Engineer: Which surface of the target does this antibody Fv cover?

Analyst: A mostly helical face, with adjoining strand and loop residues, of an ArnR1-like winged helix-turn-helix domain-containing protein from Candidatus Marsarchaeota group 2. All structures and effects here are unverified predictions from a structural model.

Engineer: The target is: MSVKKKRTKLDLYATILEVVRRFDGGARVTKISYGVGMPVDRLRVFLKELEQFGFLVRTTGESRETLYRVTSRGQRYLKTYWQLVGLLEPIDIHD

The starting binder is: VH: QVQLVQSGGGLVQPGGSLRVSCAASGFTFSDYNMDWVRQAPGKGFEWVGRSKSKANNYTTEYAASVRGRFTISRHTSEDLLYLELNTVKTEDTAVYFCARDPDGADTPSDYWGGLDIWGQGTMVTVSS VL: DIQMTQSPSSVSASVGDRVIITCRASQGIHDFLAWYQQKPGRAPRLLIYDASRLKSGVPSRFSGRGSGTEFTLTINSLQPEDFATYYCQQNLNTPYTFGGGTKVEIK

Folding the sequences together gives this model.
């Protein structure tokens, strides 16, 4: 998917969840900000929404830092998102 | 500690039936999807189907090659997974594995990709 | 159905060699790909999930890469216990489908 028309909230949720799930044991907000390319203040709005949907939870790391982790509902969102992306790909009309 | 132990299997004639069982221990059975995968002698793997977790009401899915002939079910109080093979064909000859599928698991987890725990396998031979 | 094509079908290698195994999906699967190791007469063992994430307890000489349709499993310094058959599997869409396998043999 190299062509962009408009980035929806659904695309941003998927991007945030993908960045978070790459971090074993959870991700700090600054790591998520860097990985998504979004300022922390704006990112916190989306993190709150993702928590409300049950896609993310917060945990406390070994150094008492706040970490975000993807839930099973969040993983289900990612799978569904990529299944939908696959359906939107152009099909080969012949053979 | 976490393990899947299989039983059943053996020789069956074409058109016949048999049952393969899979006993789970060391984890909360109801939280996980449970899959059946088969391997024909000297061949690769074919996914057979699955029983989804309790959160998805234990609903089942099947590969097209077995749909209508095989039944996957659970005995939930005994942590048992079943595969009933009916109207068997010679191409059903394979080692049948049960496997734990953390996709859709109703627990906190670091991963949901892949089949992370496998049973030892049960040979089913369909021959006249 | 998503078909998985795996190459090579076999490789002869010596202890210490670097082995690269390739897996191709017939359509985009993003990173929903797992790698398994199977020794004769045994059940498979999950090595890598989500294309590149190493399962706990798997040695760091194993690594996975790829996204979309092209994936690789690399064994950076082959050990005696690594002689086995390796399979990829997509888990984006049911039916989950496997590659044909790559047998890694002693040279």
């Amino acid at each position: 998917m190299s062509v962009k028309k408009k980035r929806t909230k659904l695309d941003l949720y998927a991007t945030i969840l993908e960045v978070v799930r790459r971090f074993d044991g959870g991700a700090r907000v600054t790591k998520i900000s860097y990985g998504v390319g979004m300022p922390v203040d704006r990112l916190r709005v989306f993190l709150k929404e993702l928590e409300q949907f049950g896609f993310l939870v917060r945990t406390t790391g070994e150094s008492r830092e706040t970490l975000y982790r993807v839930t099973s509902r969040g993983q289900r969102y990612l799978k569904t998102y990529w299944q939908l992306v696959g359906l939107l790909e152009p099909i080969d009309i012949h053979d | 500690q976490v393990q899947l132990v299989q039983s059943g299997g053996g020789l069956v004639q074409p058109g016949g039936s048999l049952r393969v069982s899979c006993a789970a221990s060391g984890f909360t059975f109801s939280d996980y999807n449970m899959d059946w995968v088969r391997q024909a002698p000297g061949k690769g793997f074919e996914w057979v189907g699955r029983s989804k977790s309790k959160a998805n009401n234990y609903t089942t899915e099947y590969a097209a090659s077995v749909r209508g002939r095989f039944t996957i079910s659970r005995h939930t109080s005994e942590d048992l997974l079943y595969l009933e093979l009916n109207t068997v064909k010679t191409e059903d000859t394979a080692v049948y594995f049960c496997a734990r599928d953390p996709d859709g698991a109703d627990t906190p987890s670091d991963y949901w990709g892949g089949l992370d725990i496998w049973g030892q396998g049960t040979m089913v031979t369909v021959s006249s | 159905d998503i078909q998985m094509t795996q190459s090579p079908s076999s490789v002869s290698a010596s202890v210490g060699d670097r082995v690269i195994i390739t897996c191709r999906a017939s359509q985009g699967i993003h990173d929903f790909l797992a790698w398994y190791q199977q020794k004769p007469g045994r059940a498979p063992r999950l090595l890598i999930y989500d294309a590149s994430r190493l399962k706990s307890g798997v040695p760091s000489r194993f690594s996975g890469r790829g996204s979309g349709t092209e994936f690789t499993l690399t064994i950076n310094s082959l050990q005696p216990e690594d002689f086995a058959t390796y399979y990829c599997q997509q888990n984006l869409n049911t039916p989950y489908t496997f590659g044909g396998g790559t047998k890694v043999e002693i040279k």

Numbering is sequential along each chain, and binder residues are marked heavy or light. How would you categorise light H30->S, D31->E and R53->A together?

Analyst: Strongly affinity-reducing, by prediction. In CDR-L1, light H30 hydrogen-bonds to target E18 and rests against W82, while light D31 pairs with R21. In CDR-L2, light R53 binds target D24 and the R21 backbone. The variant cannot be placed reliably, so the cause is unresolved.

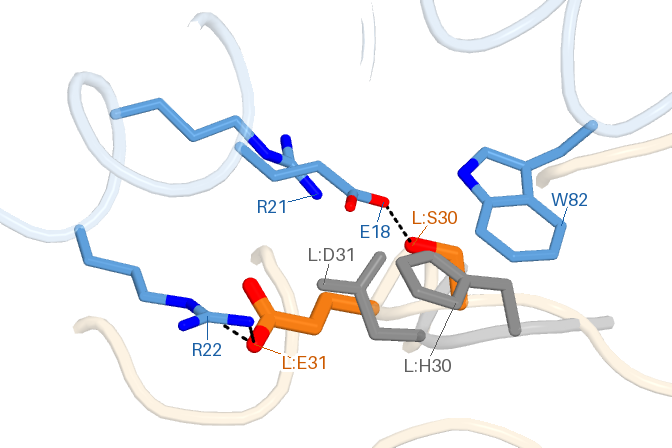
Light H30->S and D31->E near target E18, R21 and W82, with old side chains gray, new ones orange and target residues blue. Here and below, any dashes link polar atoms that lie close in one sampled model; a bond that most other predictions lack is treated as absent in the text.

Engineer: Is heavy D106->E beneficial, detrimental or neutral?

Analyst: Neutral, in the model. This CDR-H3 residue goes from grazing target S72 to hydrogen-bonding with it, perhaps too exposed a bond to matter.

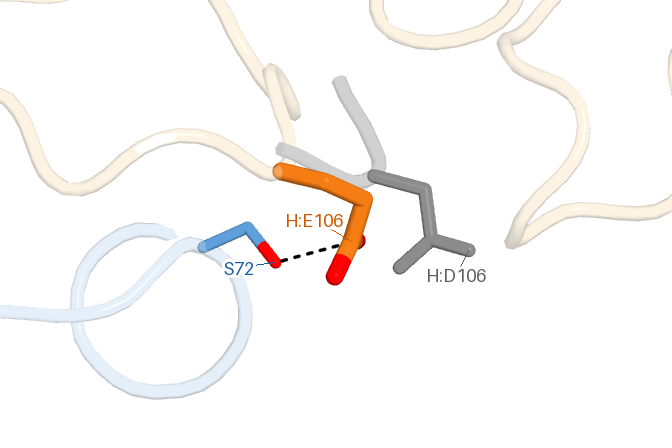
Heavy D106->E beside target S72.

Engineer: Is the binder worse than the running best after heavy T107->Y?

Analyst: No, predicted binding is about the same. This CDR-H3 position, previously without steady contact, now brushes target R69. Heavy P108 gains a backbone bond to R69 and light R53 meets target R22, without evident benefit.

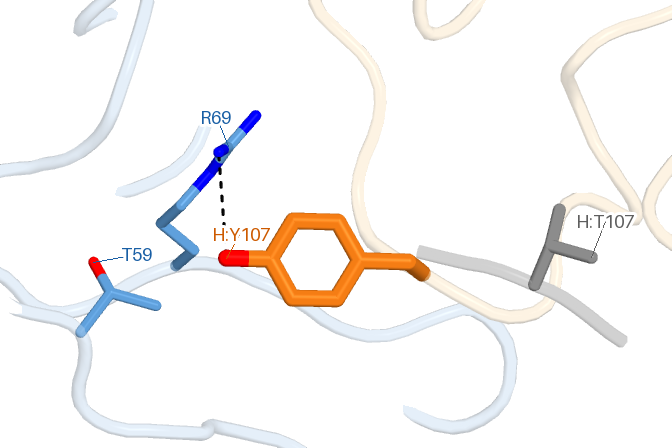
Heavy T107->Y near target T59 and R69.

Engineer: If I order heavy D103->N with D110->G, should it bind better or worse?

Analyst: Worse; predicted binding drops. These CDR-H3 acids lose their salt bridges to target K79 and R69 respectively. Heavy N103 still touches K79 and heavy G110 gains a backbone bond to target Q75, but the pose shifts and heavy W112 loses some packing. Lost charge pairing may contribute.

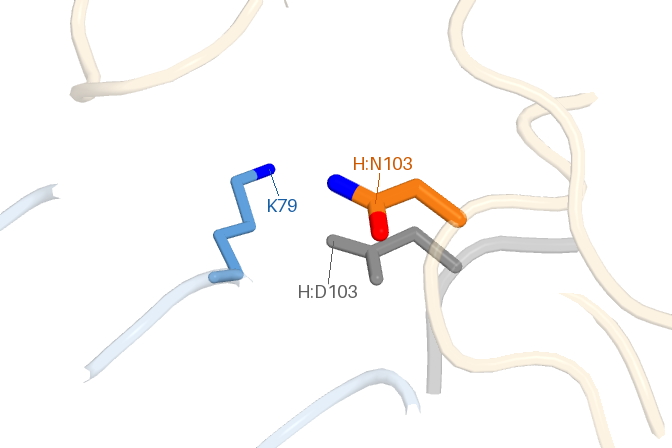
Heavy D103->N beside target K79.

Engineer: Does heavy D103->Q with light D31->Y and R53->Q weaken the binder?

Analyst: Yes, it is predicted to be much weaker. The mutations remove the charges that pair with target K79, R21 and D24, a plausible cost, though no dependable pose emerges.

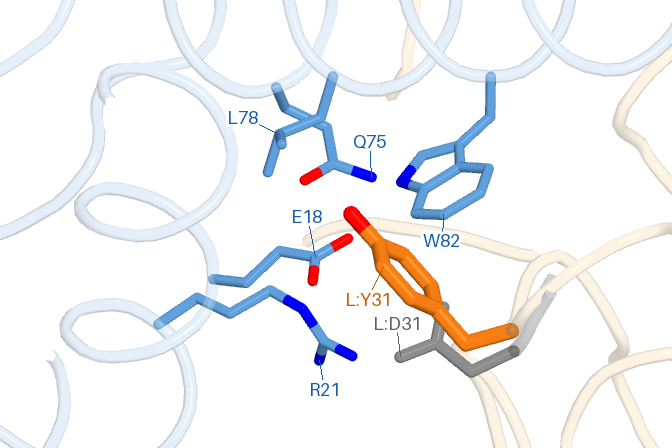
Light D31->Y among target E18, R21, Q75 and W82.

Engineer: Does light D31->E with L92->H lose or gain affinity?

Analyst: It loses a great deal of computed affinity. Light L92, in CDR-L3, lies against target K79, W82 and Q83. Histidine may suit that patch poorly, or the longer acid may misfit target R21; the pose is too uncertain to tell.

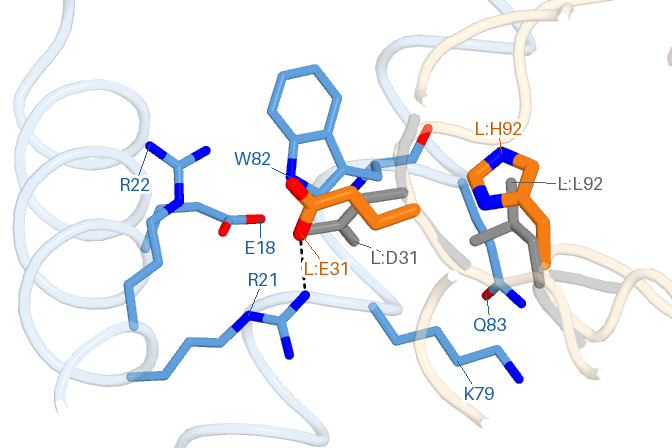
Light L92->H and D31->E near target R21, K79, W82 and Q83.

Engineer: Which category fits light D50->L, L92->R and N93->H?

Analyst: Affinity-reducing, as modelled. Originally, light D50 in CDR-L2 pairs with target R21, and light N93 in CDR-L3 hydrogen-bonds to target Q83. Removing an acid and adding arginine near target K79 could be electrostatically costly, but the new contacts are uncertain.

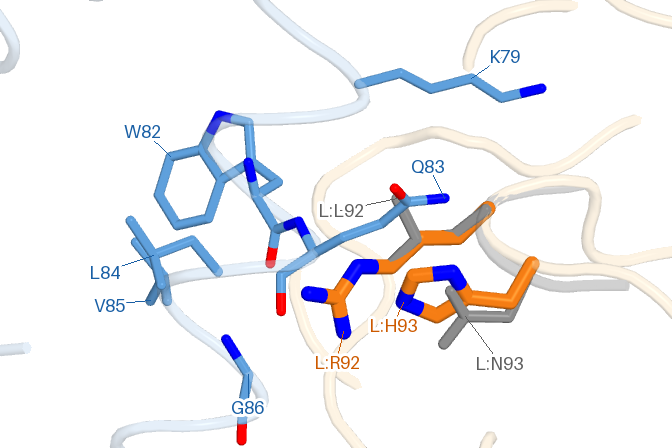
Light L92->R and N93->H, laid onto the earlier pose, near target K79, W82 and Q83.

Engineer: What label does light H30->W get?

Analyst: Detrimental, by prediction. Tryptophan keeps histidine's hydrogen bond to target E18 and its packing against E18 and W82, so the contacts don't explain the drop.

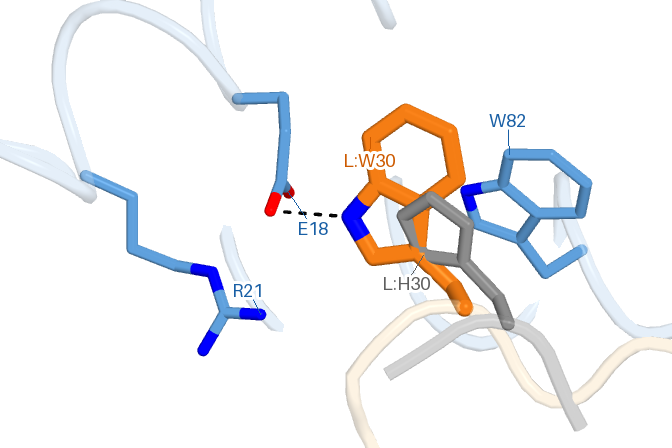
Light H30->W near target E18, R21 and W82.

Engineer: Is the binder worse after heavy D103->S and S109->Q?

Analyst: Yes, it is expected to bind far worse, and it has no trustworthy pose. Serine cannot replace the salt bridge to target K79. That seems the likelier cause, since heavy S109, also in CDR-H3, only skims target R69.

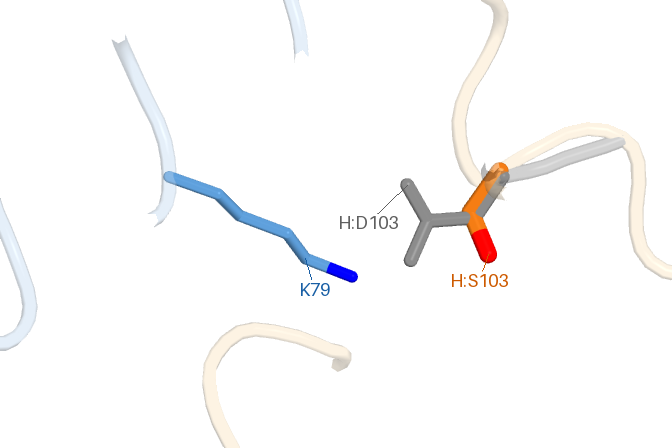
Heavy D103->S, laid onto the earlier pose, beside target K79.

Engineer: Would heavy W112->L with light D31->Q bind better or worse?

Analyst: Worse, in the model. The CDR-H3 tryptophan spreads across target V70, T71, S72 and Q75, whereas leucine just reaches S72. Light Q31 touches target R21 without a salt bridge. The pose moves and light H30 lets go of target E18. Lost aromatic surface may be part of the cost.

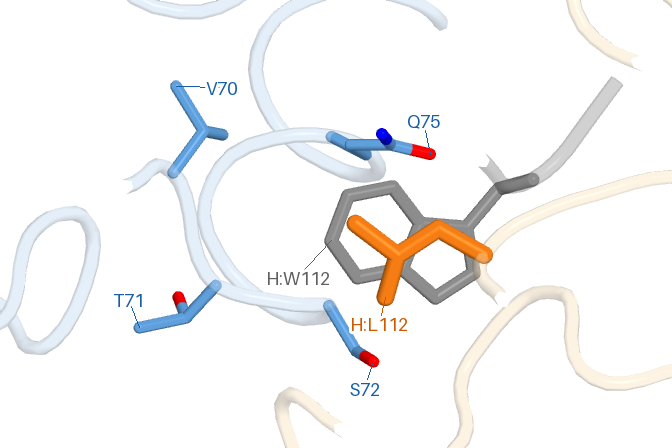
Heavy W112->L near target V70, T71, S72 and Q75.

Engineer: Does heavy D103->Y with light L92->Y make it weaker?

Analyst: Yes, much weaker by prediction. Both original residues touch target K79, so the rings may crowd it while also removing its acidic partner. Without a reliable pose, that remains inference.

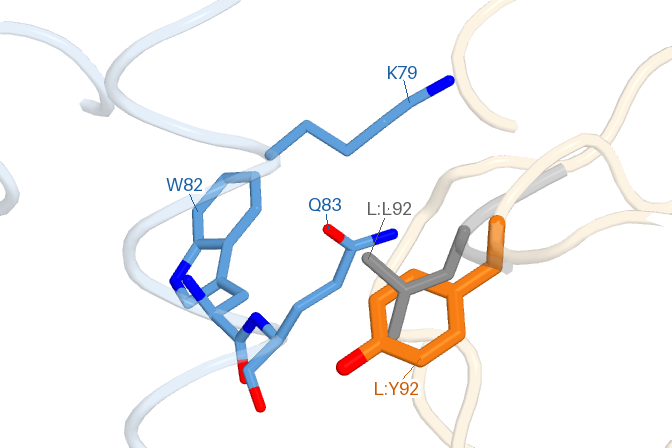
Light L92->Y near target K79, W82 and Q83.

Engineer: Does heavy P108->I lose or gain affinity?

Analyst: Neither, as computed. The CDR-H3 proline sits against target R69, while isoleucine lightly touches R69 and V57. That packing appears dispensable.

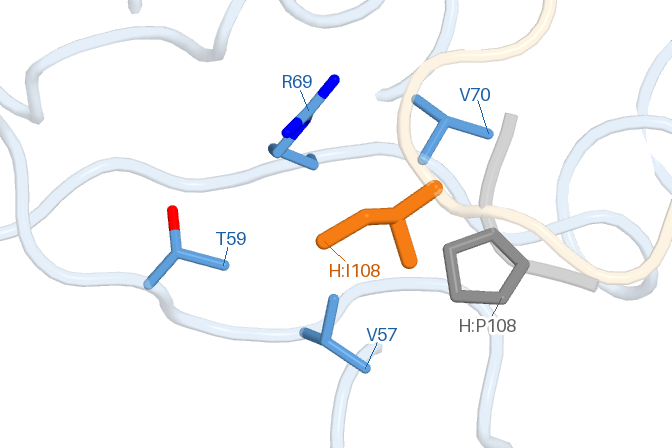
Heavy P108->I near target V57, R69 and V70.

Engineer: How do you categorise light D31->T?

Analyst: Affinity-enhancing in the model, and it becomes the running best. The salt bridge to target R21 becomes a hydrogen bond and the pose shifts. Heavy Y111 settles against target Q75 and heavy W112 against R21 and L78, while contacts with T71 and the S72 bond from heavy A105 go. A compact polar residue may allow better aromatic packing. The glutamate, tyrosine and glutamine tried here are all larger, though none came alone.

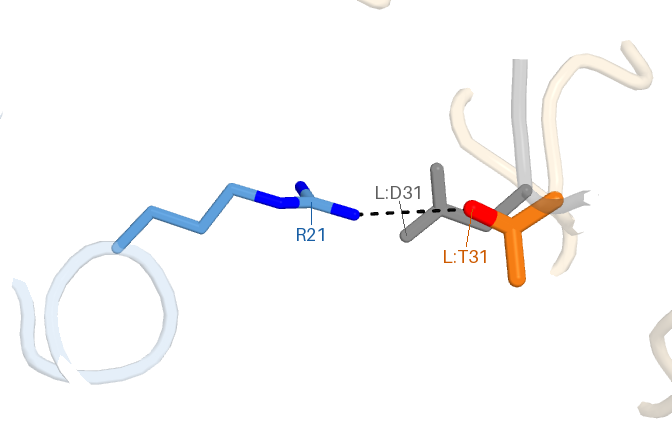
Light D31->T beside target R21.

Engineer: With that carried forward, what is the label for heavy D110->L with light H30->M and F32->L?

Analyst: Highly detrimental, by prediction. Heavy D110 now has no steady partner, and leucine there reaches target V70. Light M30 still touches target W82 but loses histidine's hydrogen bonds to E18 and W82. Light L32, in CDR-L1, keeps contact with target K79 and W82, without a ring. Those polar and aromatic losses may outweigh the added packing.

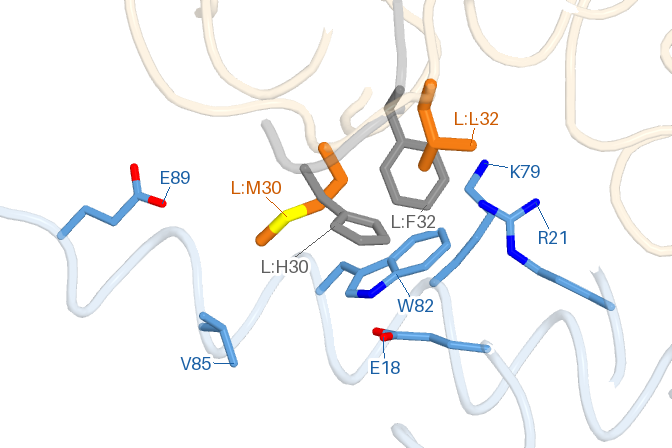
Light H30->M and F32->L near target E18, K79 and W82.

Engineer: Is the binder worse after heavy N56->D and D110->A?

Analyst: No, it is predicted to bind better, and both join the running best. Neither position had a steady contact. Now heavy D56, in CDR-H2, forms a salt bridge with target R76, and heavy A110 makes a backbone bond to target Q75. Either could account for the gain.

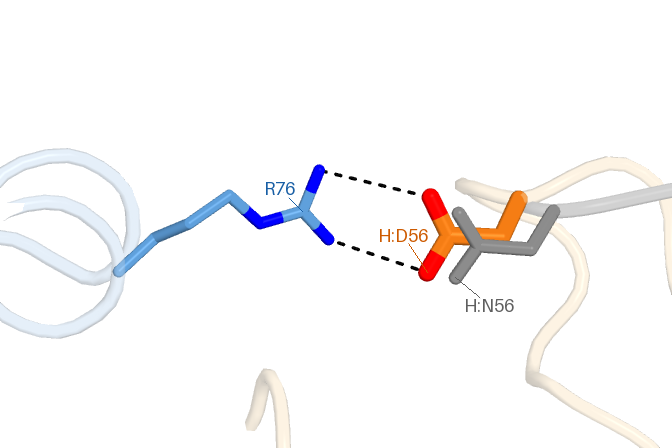
Heavy N56->D beside target R76.

Engineer: Would heavy A110->V with light Y96->R bind better or worse?

Analyst: Worse; modelled binding drops. Valine loses the backbone bond to target Q75. In CDR-L3, tyrosine's hydrogen bond to target K79 gives way to a positive charge near that lysine, which probably repels it.

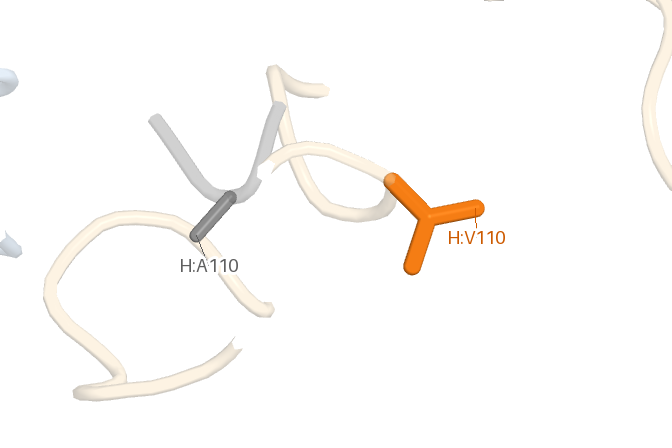
Heavy A110->V, with the old binder laid onto the new pose and no target residue close enough to draw.

Engineer: Do heavy D103->E, A105->V and Y111->W weaken the binder?

Analyst: No, they make it stronger by prediction, and all are kept. Within CDR-H3, heavy E103 retains the salt bridge to target K79 and adds packing there, while heavy V105 grazes Q75 instead of S72. Heavy W111 lies against target R21, V70 and Q75, where tyrosine met Q75, R76 and K79. The backbone bonds from heavy 110 and 111 to Q75 disappear. Broader packing may explain the gain, but no mutation is isolated.

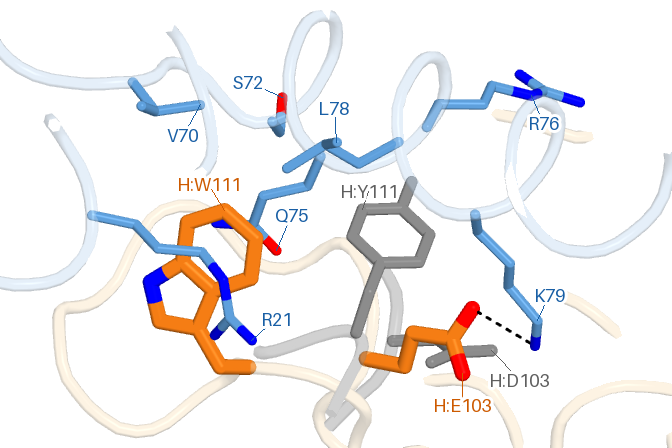
Heavy Y111->W and D103->E near target R21, V70, Q75 and K79.

Engineer: Which design is best overall?

Analyst: The one from that step, carrying light D31->T and heavy N56->D, D103->E, A105->V, D110->A and Y111->W. It is predicted to bind far better than the start, with a confidently modelled interface.

Its sequence is: VH: QVQLVQSGGGLVQPGGSLRVSCAASGFTFSDYNMDWVRQAPGKGFEWVGRSKSKADNYTTEYAASVRGRFTISRHTSEDLLYLELNTVKTEDTAVYFCARDPEGVDTPSAWWGGLDIWGQGTMVTVSS VL: DIQMTQSPSSVSASVGDRVIITCRASQGIHTFLAWYQQKPGRAPRLLIYDASRLKSGVPSRFSGRGSGTEFTLTINSLQPEDFATYYCQQNLNTPYTFGGGTKVEIK

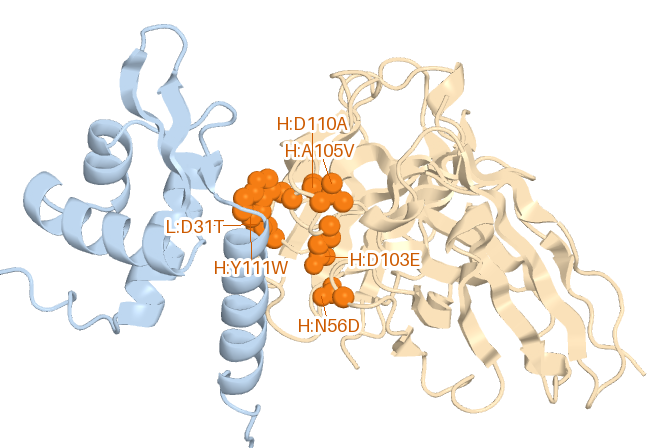
The final complex, with the target pale blue, the binder pale orange and side chains that differ from the start as orange spheres.

Engineer: What does this target want from a binder?

Analyst: The predictions favor acids facing its basic residues: heavy 103 for K79, heavy 56 for R76, light 50 for R21 and, in the final pose, heavy 106 for R69. They favor tryptophans at heavy 111 and 112 across target R21, V70, Q75 and L78, and compact, polar threonine at light 31. Around target E18, W82 and Q83, they favor keeping light H30, F32, L92 and N93, with light R53 facing D24 and light Y96 facing K79.

The mutations tried at heavy 106 to 108 make little difference. The predictions argue against enlarging light H30 to tryptophan and, less certainly because these mutations come in groups, against neutralising heavy 103, shrinking heavy W112, replacing light L92 or putting positive charge beside target K79.